User: How does this starting nanobody sit on its target, a PUA domain-containing protein from Iodidimonas nitroreducens?

Target: MAPSGTLIVDRGAIKALHAGNSLLSVGVTRVEGEFFSGDPVRVRSMAGEDIAIGLSNYDSNEVEVIAGQRTETFEELLGYQGPDTLIHRDNLAITVPQKAAKEAL

Starting design: QVQLVEYGGGSVQAGGYLRLSCVASGSTPPILSEGWYRQAPGKERELVASIDFRDRTYYADSVKGRFTISRDNAKNTVYLQMNSLKPEDTAVYYCAAIIKGRPGIPYWGQGTQVTVSS

Predicted starting complex, target first:
Amino acid sequence: MAPSGTLIVDRGAIKALHAGNSLLSVGVTRVEGEFFSGDPVRVRSMAGEDIAIGLSNYDSNEVEVIAGQRTETFEELLGYQGPDTLIHRDNLAITVPQKAAKEAL
Amino acid sequence: QVQLVEYGGGSVQAGGYLRLSCVASGSTPPILSEGWYRQAPGKERELVASIDFRDRTYYADSVKGRFTISRDNAKNTVYLQMNSLKPEDTAVYYCAAIIKGRPGIPYWGQGTQVTVSS
């Protein structure tokens, strides 16, 4: 399924994802595109490297509000308490780094 | 650049009311969340009320039933109606906004003083 948008994440989030953990809002630095809860989104590093693809638990505008925030503040910012994770690990697939594709050319 | 300007602060006796306004100006991407925070002398800044892009609201327990947040999108203005004011509500009140394209980083107003005397 083609991604509906992109989450740009910091180095800490990338380490957590490679360790098999869910994506948390605290590691998100930028949101691109428009998507809704349940939509597939791409996860990229700040340098543009493809890290993962997964199903977002929040709309793109909601992610923009809670980015960088801990779960405990979500209700204060959104007026409701949604899921603790942006992308649960069960709905996330790690992408092969693009470095190998460039070297094959 | 976004500028937030608070209006409506002042002095009032306990039991009175005030209405604060927060006006956003400048070329702005959509505002996704707006809130009122306050800081009393000797205390940390605390959230009082917020409203998001879908008009979902949040209130601190200390102000529930007395304060009402609302938004007028045509005027880029958010209001805080403060009823049944108490001396404990005395603080500098700040407006803050989260704007599309700058995830999680609020813009802040300069603050307006609210003083409630007994």

Reply: Numbered sequentially along each chain, without an antibody scheme, the binder's CDR1 rests on the target helix bearing Asn61, Glu64 and Val65. CDR2 reaches target Asp59, Glu62 and the stretch from Glu75 to Tyr80, while CDR3 lies against Glu64. All structures and outcomes here come from computation rather than experiment.

User: What does Asp52 to Asn do in the binder's CDR2?

Reply: The modelled interaction gets much weaker. Asp52 only grazes target Leu77 and Leu78, and the mutant has no reliable pose, so the contacts don't explain the drop.

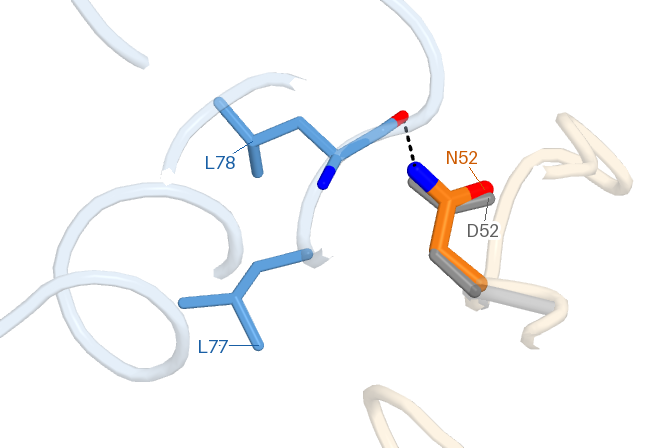
Asp52 to Asn, with the old side chain gray, the new one orange, and target Leu77 and Leu78 blue. Dashes in these pictures mark polar contacts in a single prediction; the discussion ignores those that don't recur across predictions.

User: And Arg56 to Ser and Tyr58 to Arg in CDR2, with Arg102 to Met in CDR3?

Reply: This scores far below the start and cannot be placed confidently. Arg56 had a salt bridge to target Glu62, a hydrogen bond to Leu78's backbone and packing against Tyr80. Tyr58 lay on Glu75 and Glu76, while Arg102 hardly reached Glu64. Lost CDR2 packing is a plausible cause.

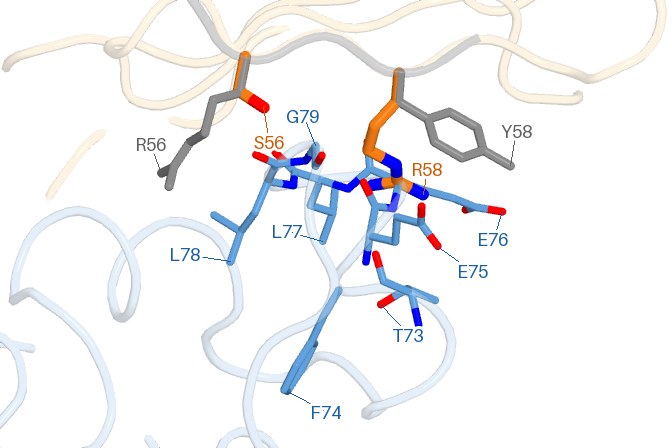
Tyr58 to Arg and Arg56 to Ser, overlaid on the earlier pose near target Glu75, Glu76 and Leu78.

User: Ser50 to Lys, Arg56 to Lys and Ile98 to Arg?

Reply: The modelled interface deteriorates sharply, leaving the pose uncertain. Ser50 hydrogen-bonded to target Glu76's backbone, and CDR3's Ile98 rested on Val65. Long charged replacements may fit neither spot, though Arg56 changes too.

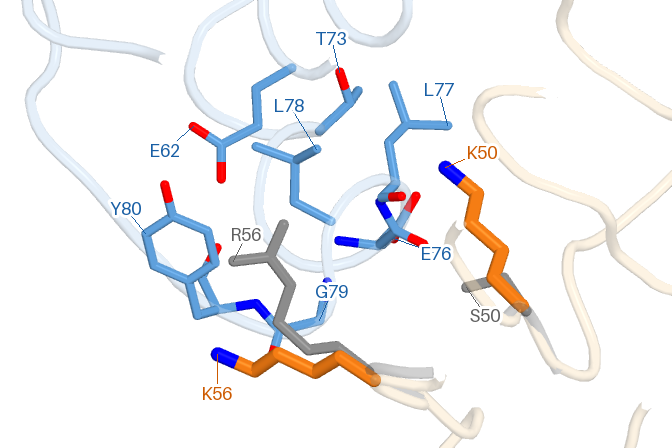
Arg56 to Lys and Ser50 to Lys, overlaid on the earlier pose near target Glu62, Glu76 and Tyr80.

User: What about Pro29 to Ser in CDR1, with Lys100 to Arg and Pro106 to Asp in CDR3?

Reply: It scores far below the start, without a dependable pose. Lys100 formed a salt bridge with target Glu34 and a hydrogen bond with Asn61; neither proline made steady contact. Arginine keeps the charge, so side-chain geometry or loop shape may be responsible.

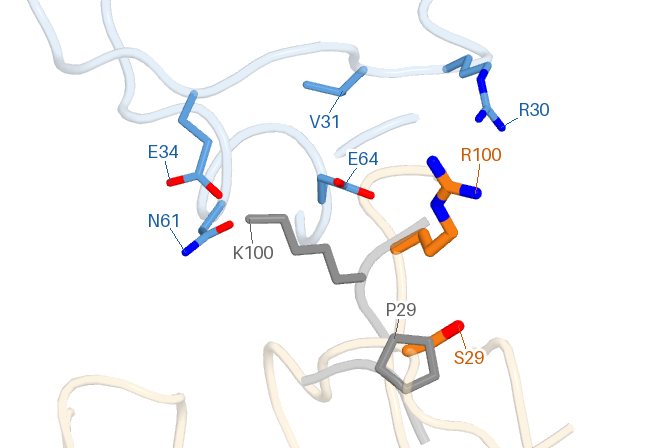
Lys100 to Arg and Pro29 to Ser, overlaid on the earlier pose near target Glu34 and Asn61.

User: Ser33 to Tyr in CDR1?

Reply: The modelled interaction gets stronger, and this becomes the working design. Serine touched target Val65; tyrosine keeps that contact and reaches Leu77. Its ring probably covers hydrophobic surface that serine is too short to span.

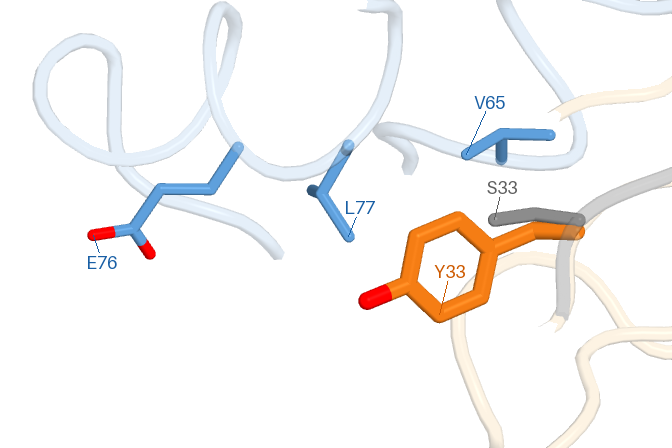
Ser33 to Tyr beside target Val65, Glu76 and Leu77.

User: Leu32 to Thr, Arg56 to Ser and Ile98 to Leu?

Reply: The mutant scores far below the working design, and its placement is unclear. CDR1's Leu32 nestled against target Asn61, Glu64 and Val65. Shortening it and Arg56 probably removes packing, while leucine at 98 presents a different shape to Val65.

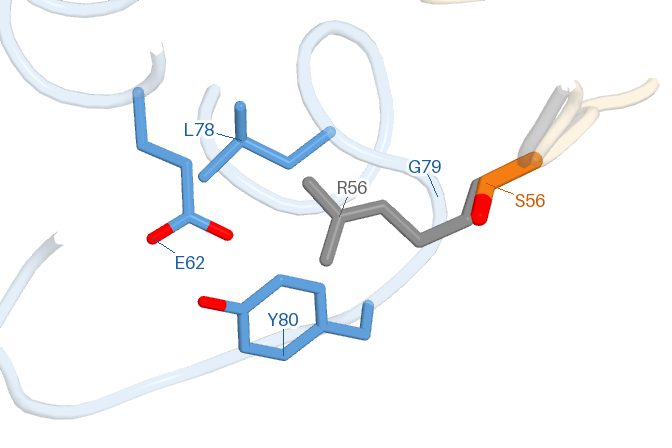
Arg56 to Ser, overlaid on the earlier pose near target Glu62, Leu78 and Tyr80.

User: How does Tyr33 to Trp fare?

Reply: The modelled interaction gets weaker. Tryptophan still contacts target Val65 and Leu77 and adds a hydrogen bond to Leu77's backbone. The contacts don't explain the loss, though the bulkier ring may fit less comfortably.

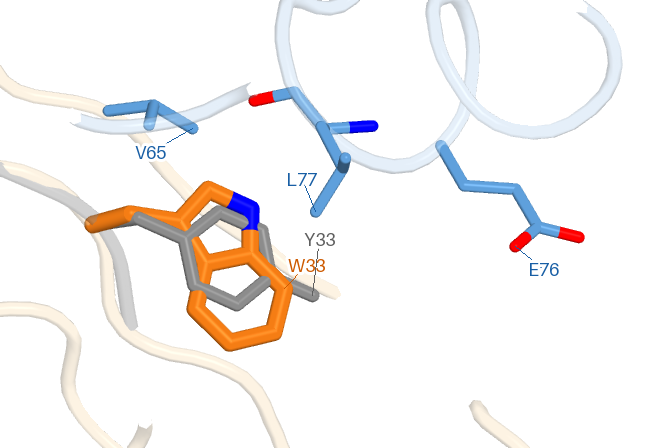
Tyr33 to Trp beside target Val65, Glu76 and Leu77.

User: Tyr33 to Phe, Arg56 to Lys and Tyr58 to Asp?

Reply: The modelled interface deteriorates greatly, with no trustworthy pose. Phenylalanine retains a ring, but lysine lacks arginine's broad bonding group, and aspartate brings negative charge to where Tyr58 met target Glu75 and Glu76. Repulsion could contribute.

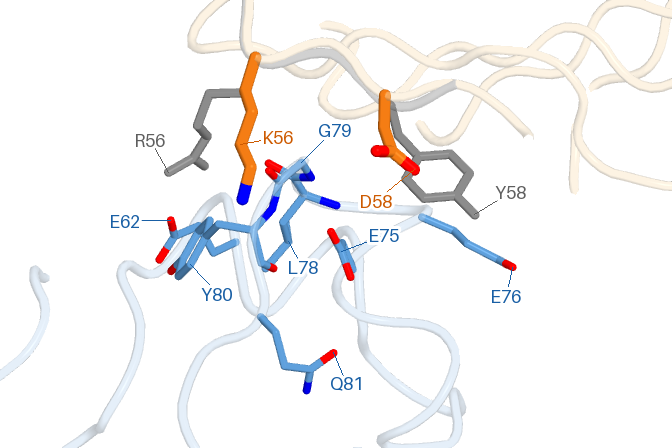
Arg56 to Lys and Tyr58 to Asp, overlaid on the earlier pose near target Glu62, Glu75 and Glu76.

User: Arg56 to Met, with Pro103 to Gln and Gly104 to Val in CDR3?

Reply: The modelled interaction gets far weaker. Met56 lies on target Gly79 and Tyr80 without arginine's polar bonds. Gln103 loses proline's packing on Arg30 and Glu64, and Val104 trades backbone hydrogen bonds to Glu64 and Gln69 for contact with Thr29 and Ala67. CDR3 seems to shift, and a new salt bridge from Lys100 to target Glu64 does not compensate.

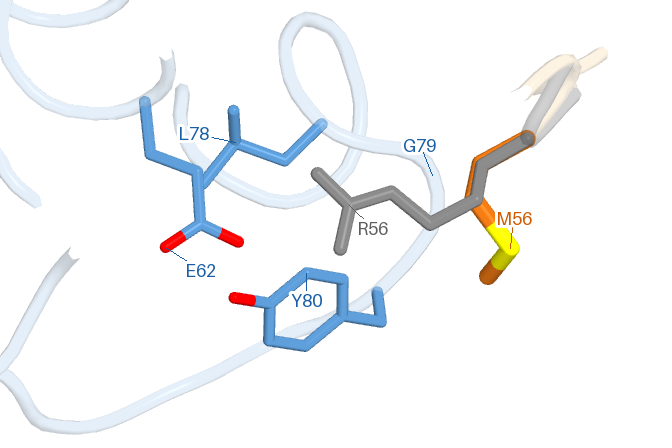
Arg56 to Met beside target Glu62, Gly79 and Tyr80.

User: Asp52 to Leu, Phe53 to Asn and Lys100 to Ser?

Reply: This falls far below the working design. Leu52 gains packing on target Val65 and Leu78, and Asn53 hydrogen-bonds to Asn61 but loses phenylalanine's contact with Glu62. Ser100 bonds to Glu64. The salt bridges from Lys100 to target Glu34 and Arg54 to target Asp59 disappear, which may outweigh the gains.

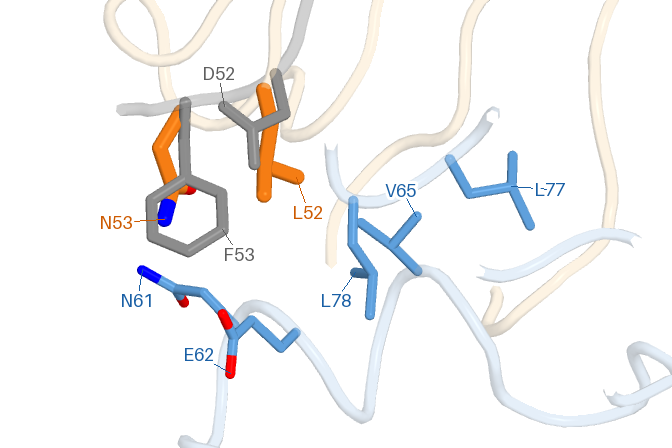
Asp52 to Leu and Phe53 to Asn beside target Asn61, Glu62, Val65 and Leu78.

User: What happens with Leu32 to Arg, Ser50 to Asn and Lys100 to Glu?

Reply: The modelled interface deteriorates severely, and no clear pose emerges. Glu100 could repel target Glu34, while the other mutations may disturb Leu32's packing on the helix and Ser50's bond to target Glu76.

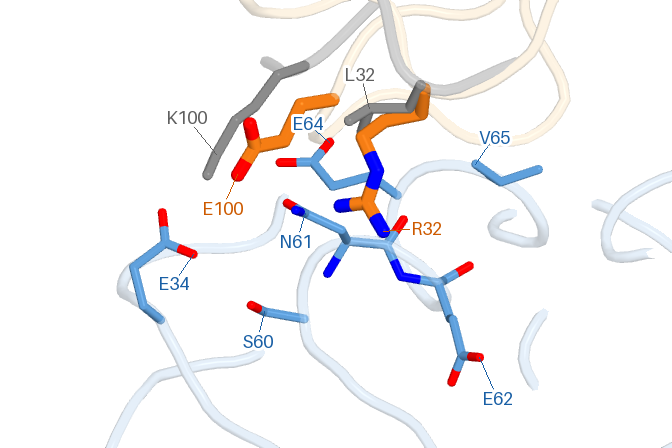
Leu32 to Arg and Lys100 to Glu, overlaid on the earlier pose near target Glu34, Asn61 and Glu64.

User: Leu32 to Phe, Phe53 to Leu and Pro103 to Leu?

Reply: The modelled interaction gets much weaker, with the pose unresolved. The original residues packed around target Arg30, Asn61, Glu62, Glu64 and Val65. All the replacements are nonpolar, suggesting that shape matters beyond hydrophobicity.

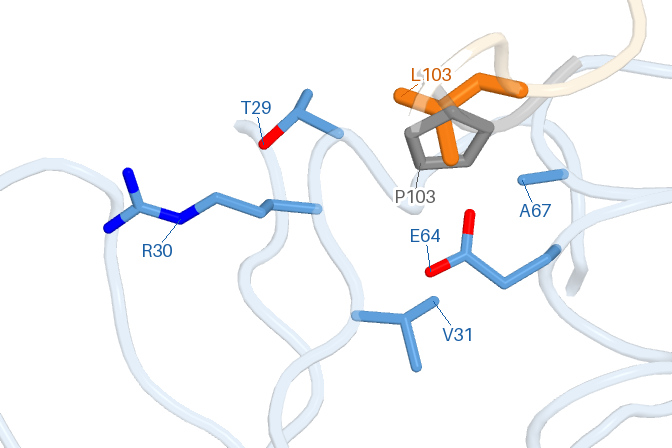
Pro103 to Leu beside target Arg30 and Glu64.

User: And Asp52 to Asn with Tyr33 present?

Reply: It scores about level with the working design and is not kept. Where aspartate only brushed the target, Asn52 hydrogen-bonds to Leu78's backbone. Binder Arg56 loses its own bond there and its salt bridge to Glu62, so the changes may cancel. The same mutation fared far worse with Ser33, so context appears to matter.

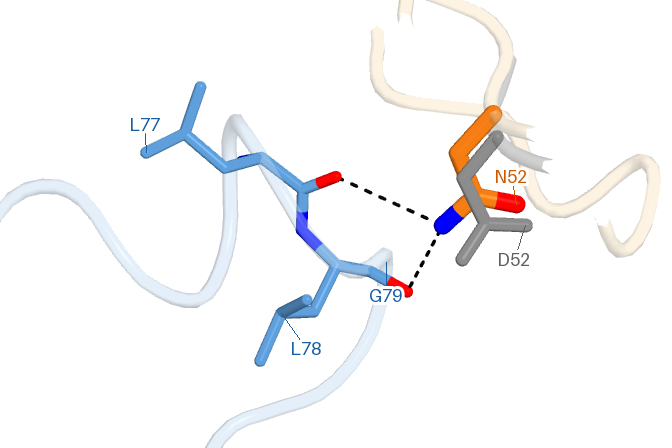
Asp52 to Asn beside target Leu77, Leu78 and Gly79.

User: Ile99 to Asn in CDR3?

Reply: The modelled interface deteriorates. Either residue scarcely meets target Glu64, so the contacts offer no explanation. Isoleucine may help support the loop.

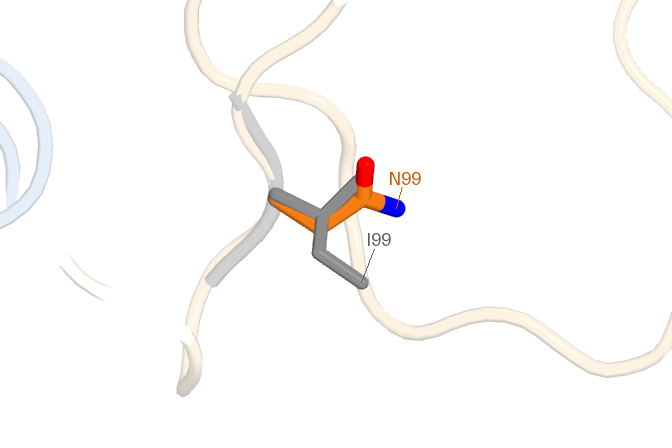
Ile99 to Asn, with no target residue close enough to draw.

User: Pro29 to Ser, Asp52 to Asn and Pro106 to His?

Reply: The modelled interface improves, and all three mutations join the working design. Asn52 hydrogen-bonds to the backbones of target Leu77 and Leu78, His106 just reaches Gln69, and Ser29 makes no steady contact. Arg56 again loses its bonds to Glu62 and Leu78. Since Asn52 alone was neutral, replacing one or both prolines may let the loops settle better.

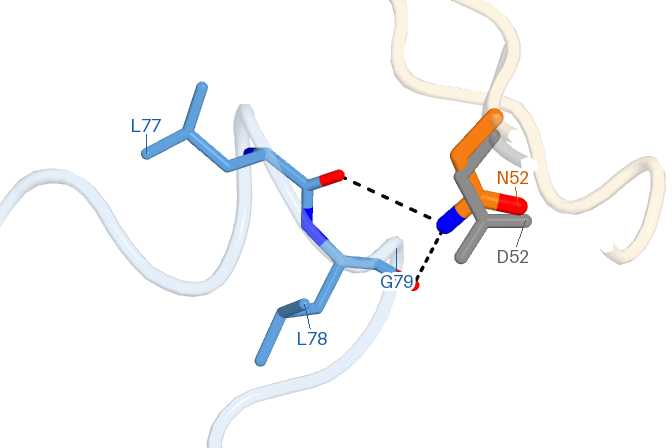
Asp52 to Asn beside target Leu77, Leu78 and Gly79.

User: Leu32 to Ile, Tyr58 to Leu and Gly101 to Asn?

Reply: This scores far below the working design and cannot be positioned reliably. Gly101's backbone bonded to target Glu64, and adding a side chain may distort that part of CDR3. Altered packing at binder positions 32 and 58 could also contribute.

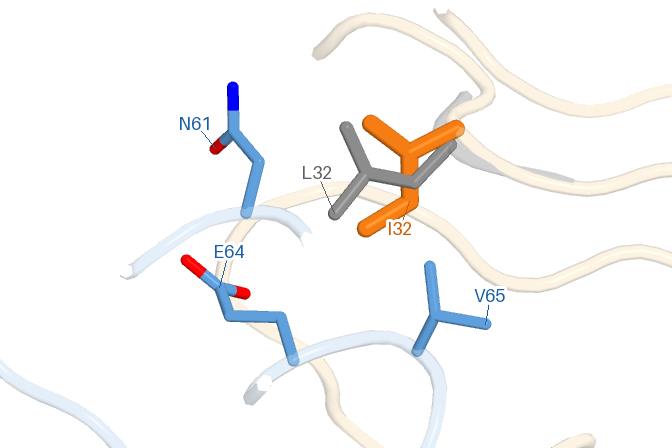
Leu32 to Ile beside target Asn61, Glu64 and Val65.

User: Which design is best overall?

Reply: The one carrying Pro29 to Ser, Ser33 to Tyr, Asp52 to Asn and Pro106 to His. It scores far above the start, with a confidently predicted interface.

Final design: QVQLVEYGGGSVQAGGYLRLSCVASGSTSPILYEGWYRQAPGKERELVASINFRDRTYYADSVKGRFTISRDNAKNTVYLQMNSLKPEDTAVYYCAAIIKGRPGIHYWGQGTQVTVSS

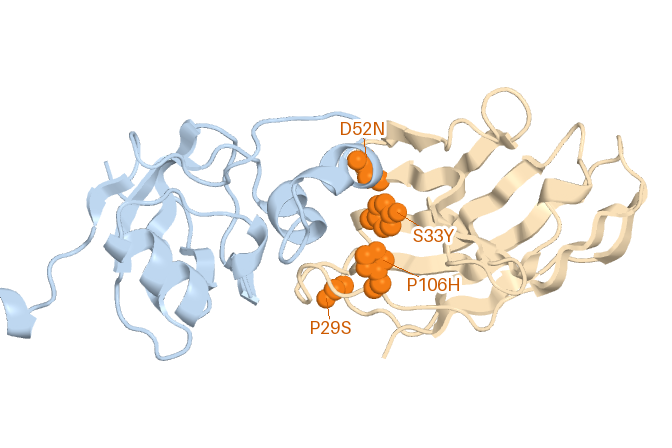
The final complex, with the target pale blue, the binder pale orange and the changed side chains as orange spheres.

User: What does this target want from a binder?

Reply: The predictions favor covering target Val65 and Leu77 with tyrosine at binder position 33, ahead of serine or tryptophan. They also favor Asn52, whose amide can donate hydrogen bonds to the target backbone, when Tyr33, Ser29 and His106 accompany it.

In the favored binder, Leu32, Phe53 and Ile98 provide nonpolar packing along the Asn61 to Val65 helix. Leu47, Tyr58 and small, polar Ser50 meet target Glu76, and Arg56 lies on Tyr80. Positive Arg54 and Lys100 pair with target Asp59 and Glu34, while Gly101, Pro103 and Gly104 hold CDR3 close to Glu64. These positions were changed only in groups or not at all, so their individual needs are inferred.

The predictions argue against acidic residues facing the target's glutamates, larger side chains at the CDR3 glycines, asparagine at 99, and giving up established packing for new contacts.